# A nanobody against a Pseudomonas chlororaphis fimbrial protein

The starting nanobody sits across strands and loops of its target, a fimbrial protein from Pseudomonas chlororaphis.

Target: MLGFSFPYLGGDKYYGLDHTFELIKLGDVAGGSFRFPDFSVMTSPDSMMGGFYDQKLNTFTFPTVNVAVSSCHVMGNNVLVKMGRVEAGSFRGQGSVSQDKDFSIDLQCNSGARINLTLDNSRQVNGYPGTIKLTSSGQSATGIGIQVLNASTGNRTPMPLGQPQMIGWAGNGSNSIKLAARYIQVANQVSGGKADGTLTFVLSYQ

Starting nanobody: DVQLQESGGGLVQAGGSLRLSCAASGSIDSIIMIGWWRQAPGKEREFVARILGGTNIKLADSVKGRFTISIDSAENTLALQMNRLKPEDTAVYYCFAILNRQYWGQGTQVTVSS

Numbering runs sequentially along each chain rather than following an antibody scheme. The binder's CDR1 and CDR2 cover target Thr118, Asp120, Thr200 and Val202, its CDR3 lies along Gly162 to Pro164, and its framework meets Ser122, Gln124 and Asn126. All structures and effects here are computed, and none has been confirmed by experiment.

Each variant mutates the current lead, initially the starting nanobody, and is compared with it.

## p.Phe96Tyr

Binder Phe96, in CDR3, grazes target Asn121. What does adding a hydroxyl do?

The mutation is predicted to destabilize the complex, and no reliable pose emerges. The polar group may be hard to accommodate here.

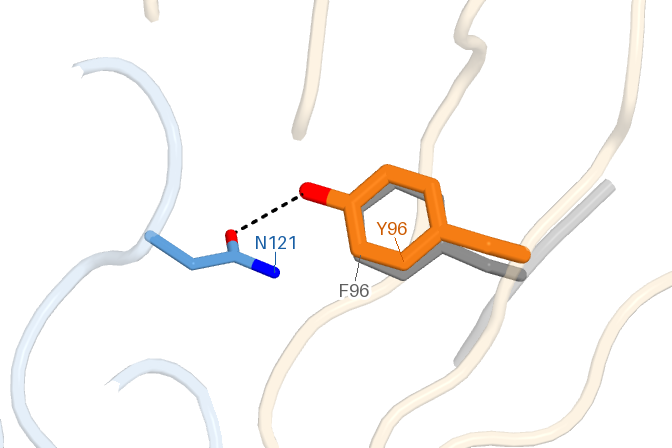
Binder p.Phe96Tyr near Asn121, with the old side chain gray, the new one orange and target residues blue. The close-ups each come from a single predicted structure, whose polar contacts are dashed; some don't hold up in repeat predictions, and the text doesn't count them.

## p.Ile98Val

Binder Ile98, in CDR3, rests on target Gly162 and Pro164. What if it loses one carbon?

The change is predicted to stabilize the complex, making this variant the current lead. Valine keeps the same partners, while binder Met33 loosens from target Asp120. These contacts do not explain the gain.

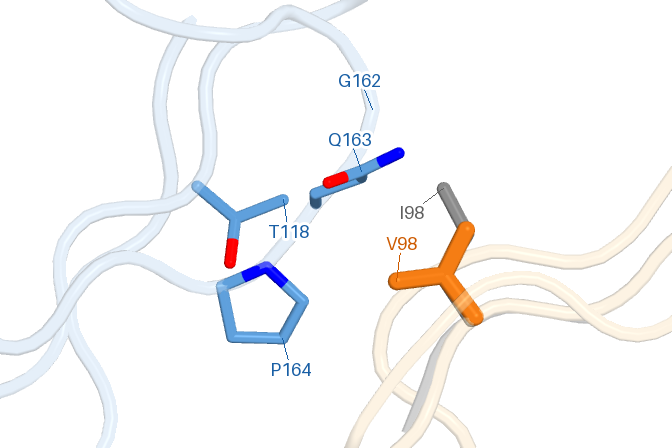
Binder p.Ile98Val with target Gly162, Gln163 and Pro164.

## p.Gly53Asp/p.Lys58Tyr

In CDR2, binder Gly53 skims target Val202, while Lys58 hydrogen-bonds to target Ser122 and lies against the like-charged Arg123. How do an acid and an aromatic ring fare?

The pair is predicted to destabilize the complex greatly, leaving its arrangement uncertain. Aspartate may crowd a nonpolar spot, or tyrosine may be too bulky.

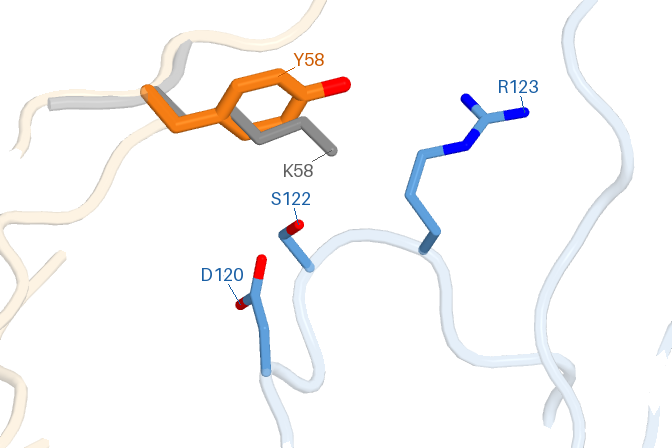
Binder p.Lys58Tyr, overlaid on the lead's pose, with target Asp120, Ser122 and Arg123.

## p.Met33Ile

Binder Met33, in CDR1, lightly touches target Thr118 to Asn121 and Gly162. What follows from a branched replacement?

This variant is predicted to stabilize the complex greatly and becomes the current lead. Ile33 makes the same faint contacts, but binder Leu52 now meets target Asp120, and binder Phe96 settles on Asn121. The stiffer side chain may help by positioning its neighbors.

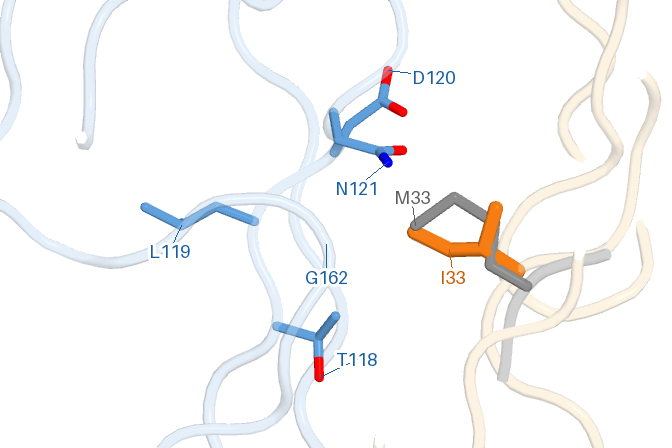
Binder p.Met33Ile with target Thr118 to Asn121 and Gly162.

## p.Ile32Arg

Binder Ile32, in CDR1, sits against target Thr118 and Val202. How does arginine compare?

It is predicted to destabilize the complex severely, with no dependable pose. A long, charged side chain probably suits this compact, largely nonpolar patch poorly.

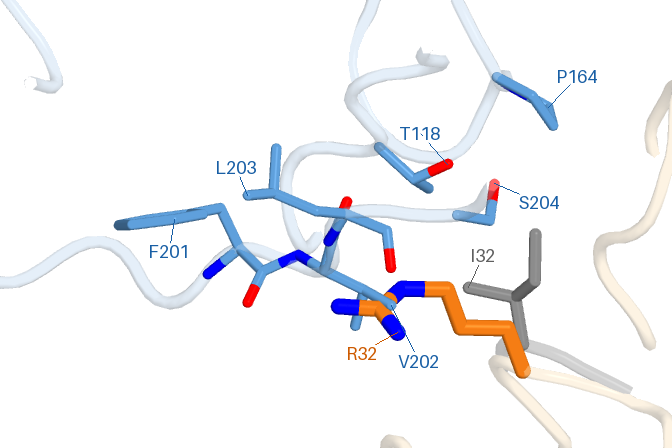
Binder p.Ile32Arg, overlaid on the lead's pose, with target Thr118, Val202 and Ser204.

## p.Asp29Arg/p.Leu52Met

Binder Asp29, in CDR1, has no steady partner, while Leu52, in CDR2, contacts target Asp120, Thr200 and Val202. What do these mutations do together?

They are predicted to stabilize the complex, and both carry forward. Arg29 only brushes target Ile24, whereas Met52 keeps leucine's partners and adds Thr118 and Phe201. Flexible methionine may spread better across the strands, though neither mutation is tested alone.

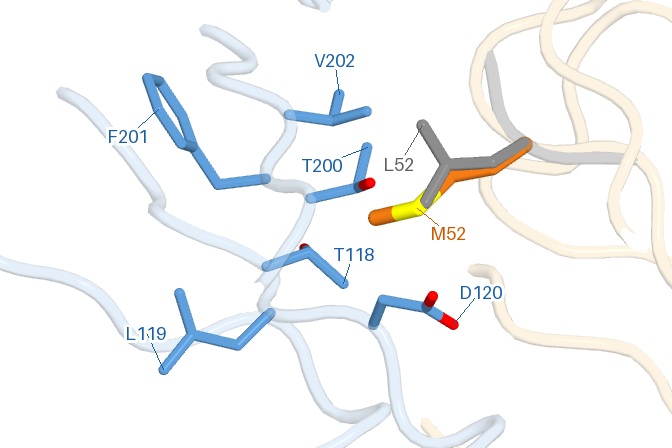
Binder p.Leu52Met, with the old binder overlaid on the new pose, near target Thr118, Asp120 and Thr200 to Val202.

## p.Arg50Asp/p.Asn100Arg

Binder Arg50, in CDR2, forms a salt bridge with target Asp120, and Asn100, in CDR3, grazes target Pro164. What happens when both change charge?

The variant is predicted to destabilize the complex greatly and cannot be placed with confidence. Asp50 would face another acid, a plausible cause, although Arg100 may contribute.

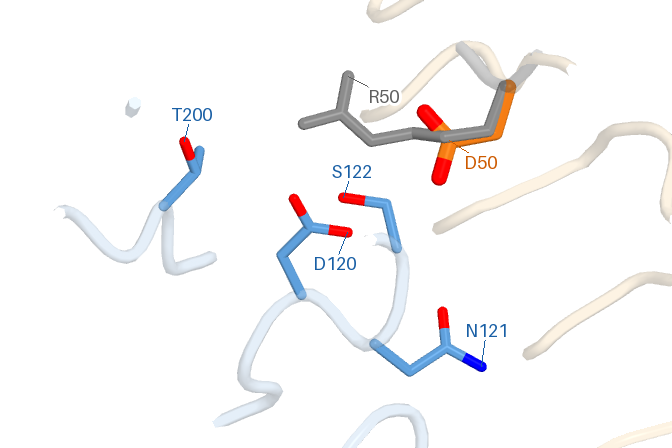
Binder p.Arg50Asp, overlaid on the lead's pose, with target Asp120 and Ser122.

## p.Arg29Lys/p.Arg50Leu

Binder Arg29 brushes target Ile24, and Arg50 pairs with target Asp120. What is the effect of lysine and leucine?

Together they are predicted to destabilize the complex sharply, yielding no reliable pose. Since lysine preserves the charge at a marginal contact, the lost salt bridge is the likelier cause.

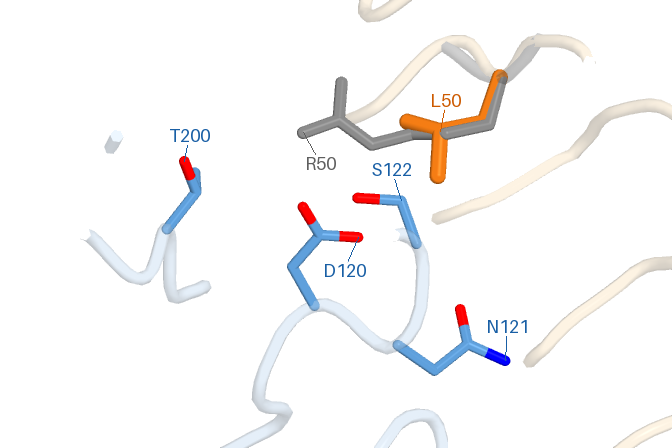
Binder p.Arg50Leu, overlaid on the lead's pose, with target Asp120 and Ser122.

## p.Asn100Asp

Binder Asn100 just reaches target Pro164. What does swapping its amide for an acid do?

Predicted stability is about the same, so the current lead stays. Asp100 keeps the glancing contact, which suggests that its charge matters little here.

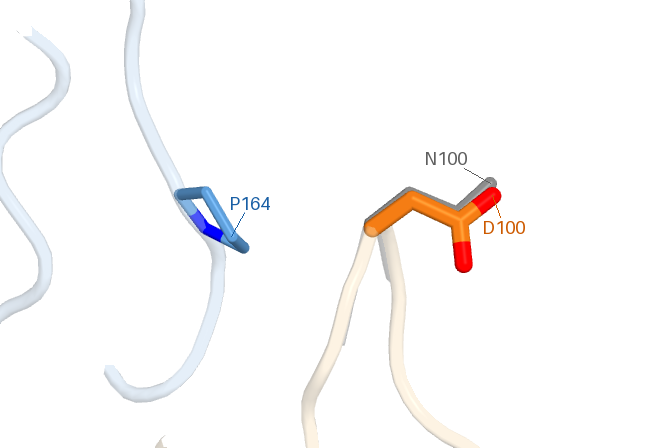
Binder p.Asn100Asp beside target Pro164.

## p.Thr55Arg/p.Asn56Asp

In CDR2, binder Thr55 has no lasting target contact, and Asn56 leans on target Met1. How does a pair of opposite charges fare?

The complex is predicted to be about as stable as before, and the pair is not kept. Arg55 finds no partner, and Asp56 only skims target Thr200, so neither charge appears engaged.

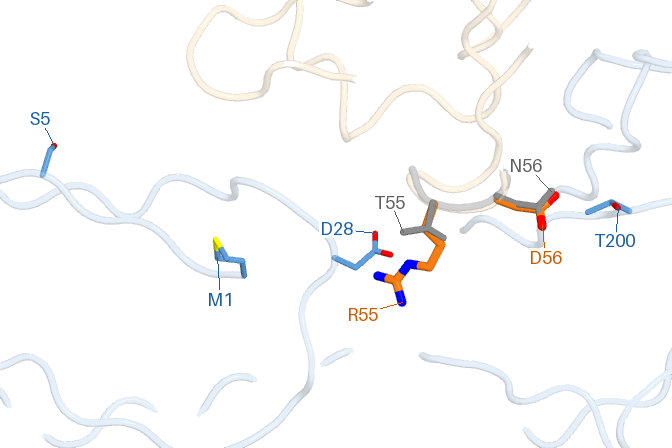
Binder p.Thr55Arg/p.Asn56Asp with target Met1, Asp28 and Thr200.

## p.Ile32Leu/p.Val98Glu

Binder Ile32 contacts target Thr118 and Val202, while Val98 rests on target Gly162 and Pro164. What do an isomer and an acid bring?

The combination is predicted to destabilize the complex greatly, and the pose becomes uncertain. Glutamate may be costly against a nonpolar surface, but leucine's different branching could also matter.

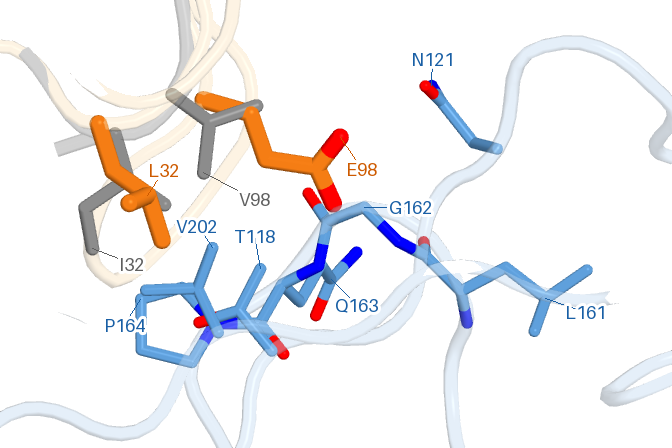
Binder p.Ile32Leu/p.Val98Glu, overlaid on the lead's pose, with target Thr118, Gly162, Pro164 and Val202.

## p.Phe96Pro

Binder Phe96 now lies against target Asn121. What happens with proline?

The mutation is predicted to destabilize the complex. Pro96 has no steady target contact and may also strain the backbone. Together with the tyrosine result, this suggests a preference for a large, wholly nonpolar ring.

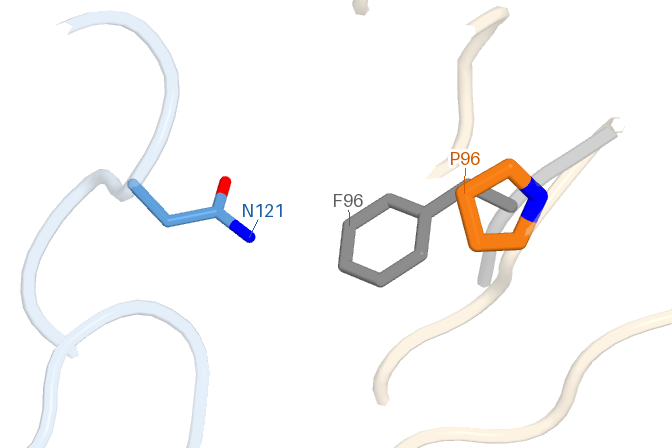
Binder p.Phe96Pro near target Asn121.

## p.Ser30Met

Binder Ser30, in CDR1, makes no consistent target contact. What does a longer, hydrophobic side chain do?

The predicted effect is roughly neutral, and the current lead stands. Met30 also lacks a partner, probably because the position lies outside the interface.

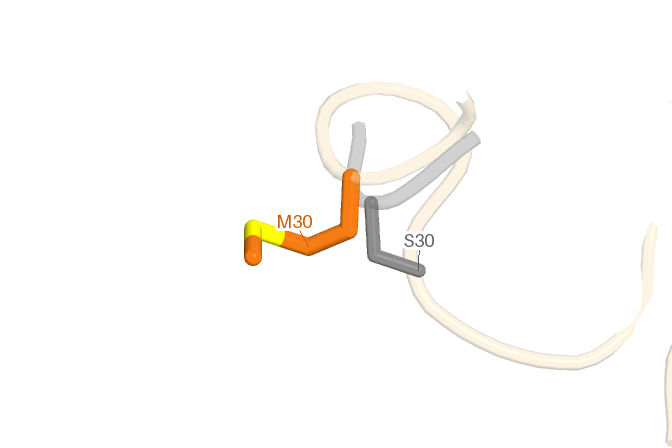
Binder p.Ser30Met, with no target residue close enough to draw.

## p.Gln102Tyr

Binder Gln102, in CDR3, hydrogen-bonds to the backbone of target Gly162 and lies against Gln163. How does tyrosine compare?

This variant is predicted to destabilize the complex severely, with no trustworthy pose. The rigid ring probably cannot reproduce the amide's hydrogen bond.

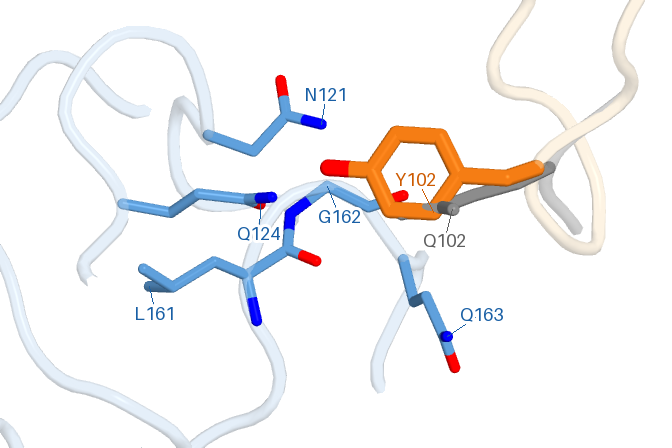
Binder p.Gln102Tyr, overlaid on the lead's pose, with target Leu161, Gly162 and Gln163.

## p.Asn56Met/p.Lys58Leu

Binder Asn56 touches target Met1, and in the current lead Lys58 forms a salt bridge with target Asp120. What if both become hydrophobic?

The pair is predicted to stabilize the complex and gives a new current lead. Met56 rests on target Thr200, Leu58 grazes Asp120, Ser122 and Arg123, and binder Arg50 gains a hydrogen bond to Ser122. These contacts, and the removal of a positive charge near Arg123, may outweigh the lost bridge, though the mutations' shares cannot be separated.

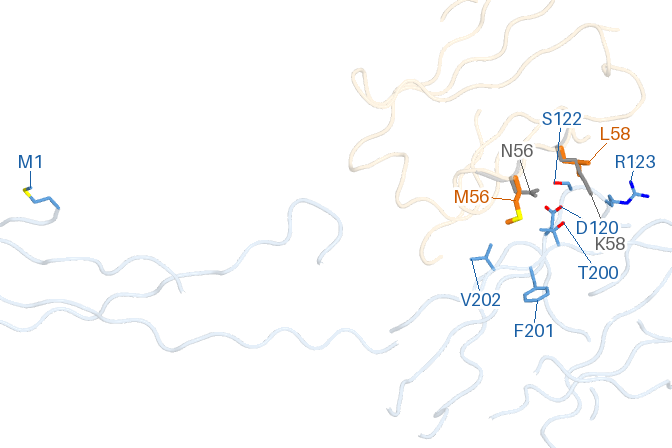
Binder p.Asn56Met/p.Lys58Leu with target Met1, Asp120, Ser122, Arg123 and Thr200.

## p.Met52Gly

Binder Met52 spans target Thr118, Asp120 and Thr200 to Val202. What follows from removing its side chain?

The mutation is predicted to destabilize the complex greatly, and no reliable pose is found. Glycine presumably leaves a gap that leucine and methionine both fill.

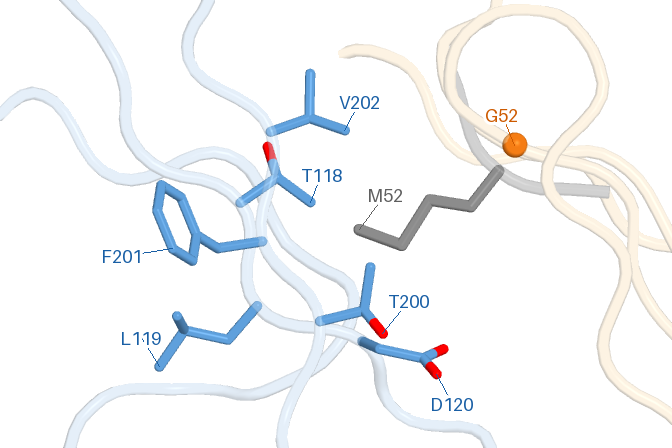
Binder p.Met52Gly, overlaid on the lead's pose, with target Thr118, Asp120 and Thr200 to Val202.

## p.Arg50Pro

Binder Arg50 holds target Asp120 by a salt bridge and Ser122 by a hydrogen bond. How does proline fare?

It is predicted to destabilize the complex severely, leaving the placement unresolved. Proline may distort the backbone, but like aspartate and leucine it cannot bridge to Asp120, which is the simplest shared explanation.

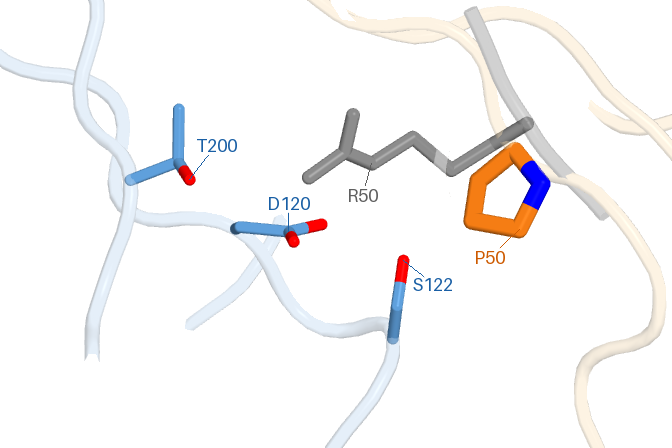
Binder p.Arg50Pro, overlaid on the lead's pose, with target Asp120 and Ser122.

## The resulting design

The best design carries p.Asp29Arg/p.Met33Ile/p.Leu52Met/p.Asn56Met/p.Lys58Leu/p.Ile98Val. Its interface is confidently modelled, and its complex is predicted to be far more stable than the starting one.

Final nanobody: DVQLQESGGGLVQAGGSLRLSCAASGSIRSIIIIGWWRQAPGKEREFVARIMGGTMILLADSVKGRFTISIDSAENTLALQMNRLKPEDTAVYYCFAVLNRQYWGQGTQVTVSS

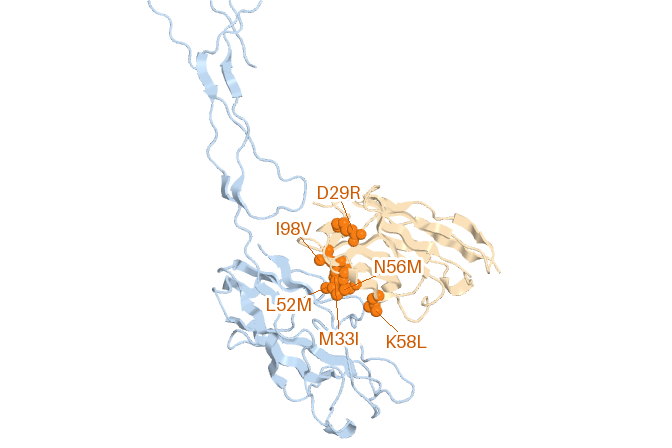
The whole final complex, with the target pale blue, the binder pale orange and side chains that differ from the start as orange spheres.

## What this target wants from a binder

The predictions favor nonpolar packing around a few polar anchors. The anchors are binder Arg50, paired with target Asp120 and Ser122, and binder Gln102, bonded to the Gly162 backbone. Framework Trp37, Glu44 and Phe47 meet target Asn121 to Asn126, but their importance is untested.

On the target's strands, the predictions favor branched Ile32 against Thr118 and Val202, and a long hydrophobic side chain such as Met52 beside it. On the loops, they favor Phe96 at Asn121 and compact Val98 on Gly162 and Pro164. Ile33 seems to help indirectly, and Met56 and Leu58 are favored as a pair.

The changes to avoid, by these predictions, are replacing either anchor, emptying position 52, putting tyrosine or proline at 96, and adding charge at 32 or possibly 98. Peripheral positions 30, 55 and 100 show no predicted benefit from the substitutions tried.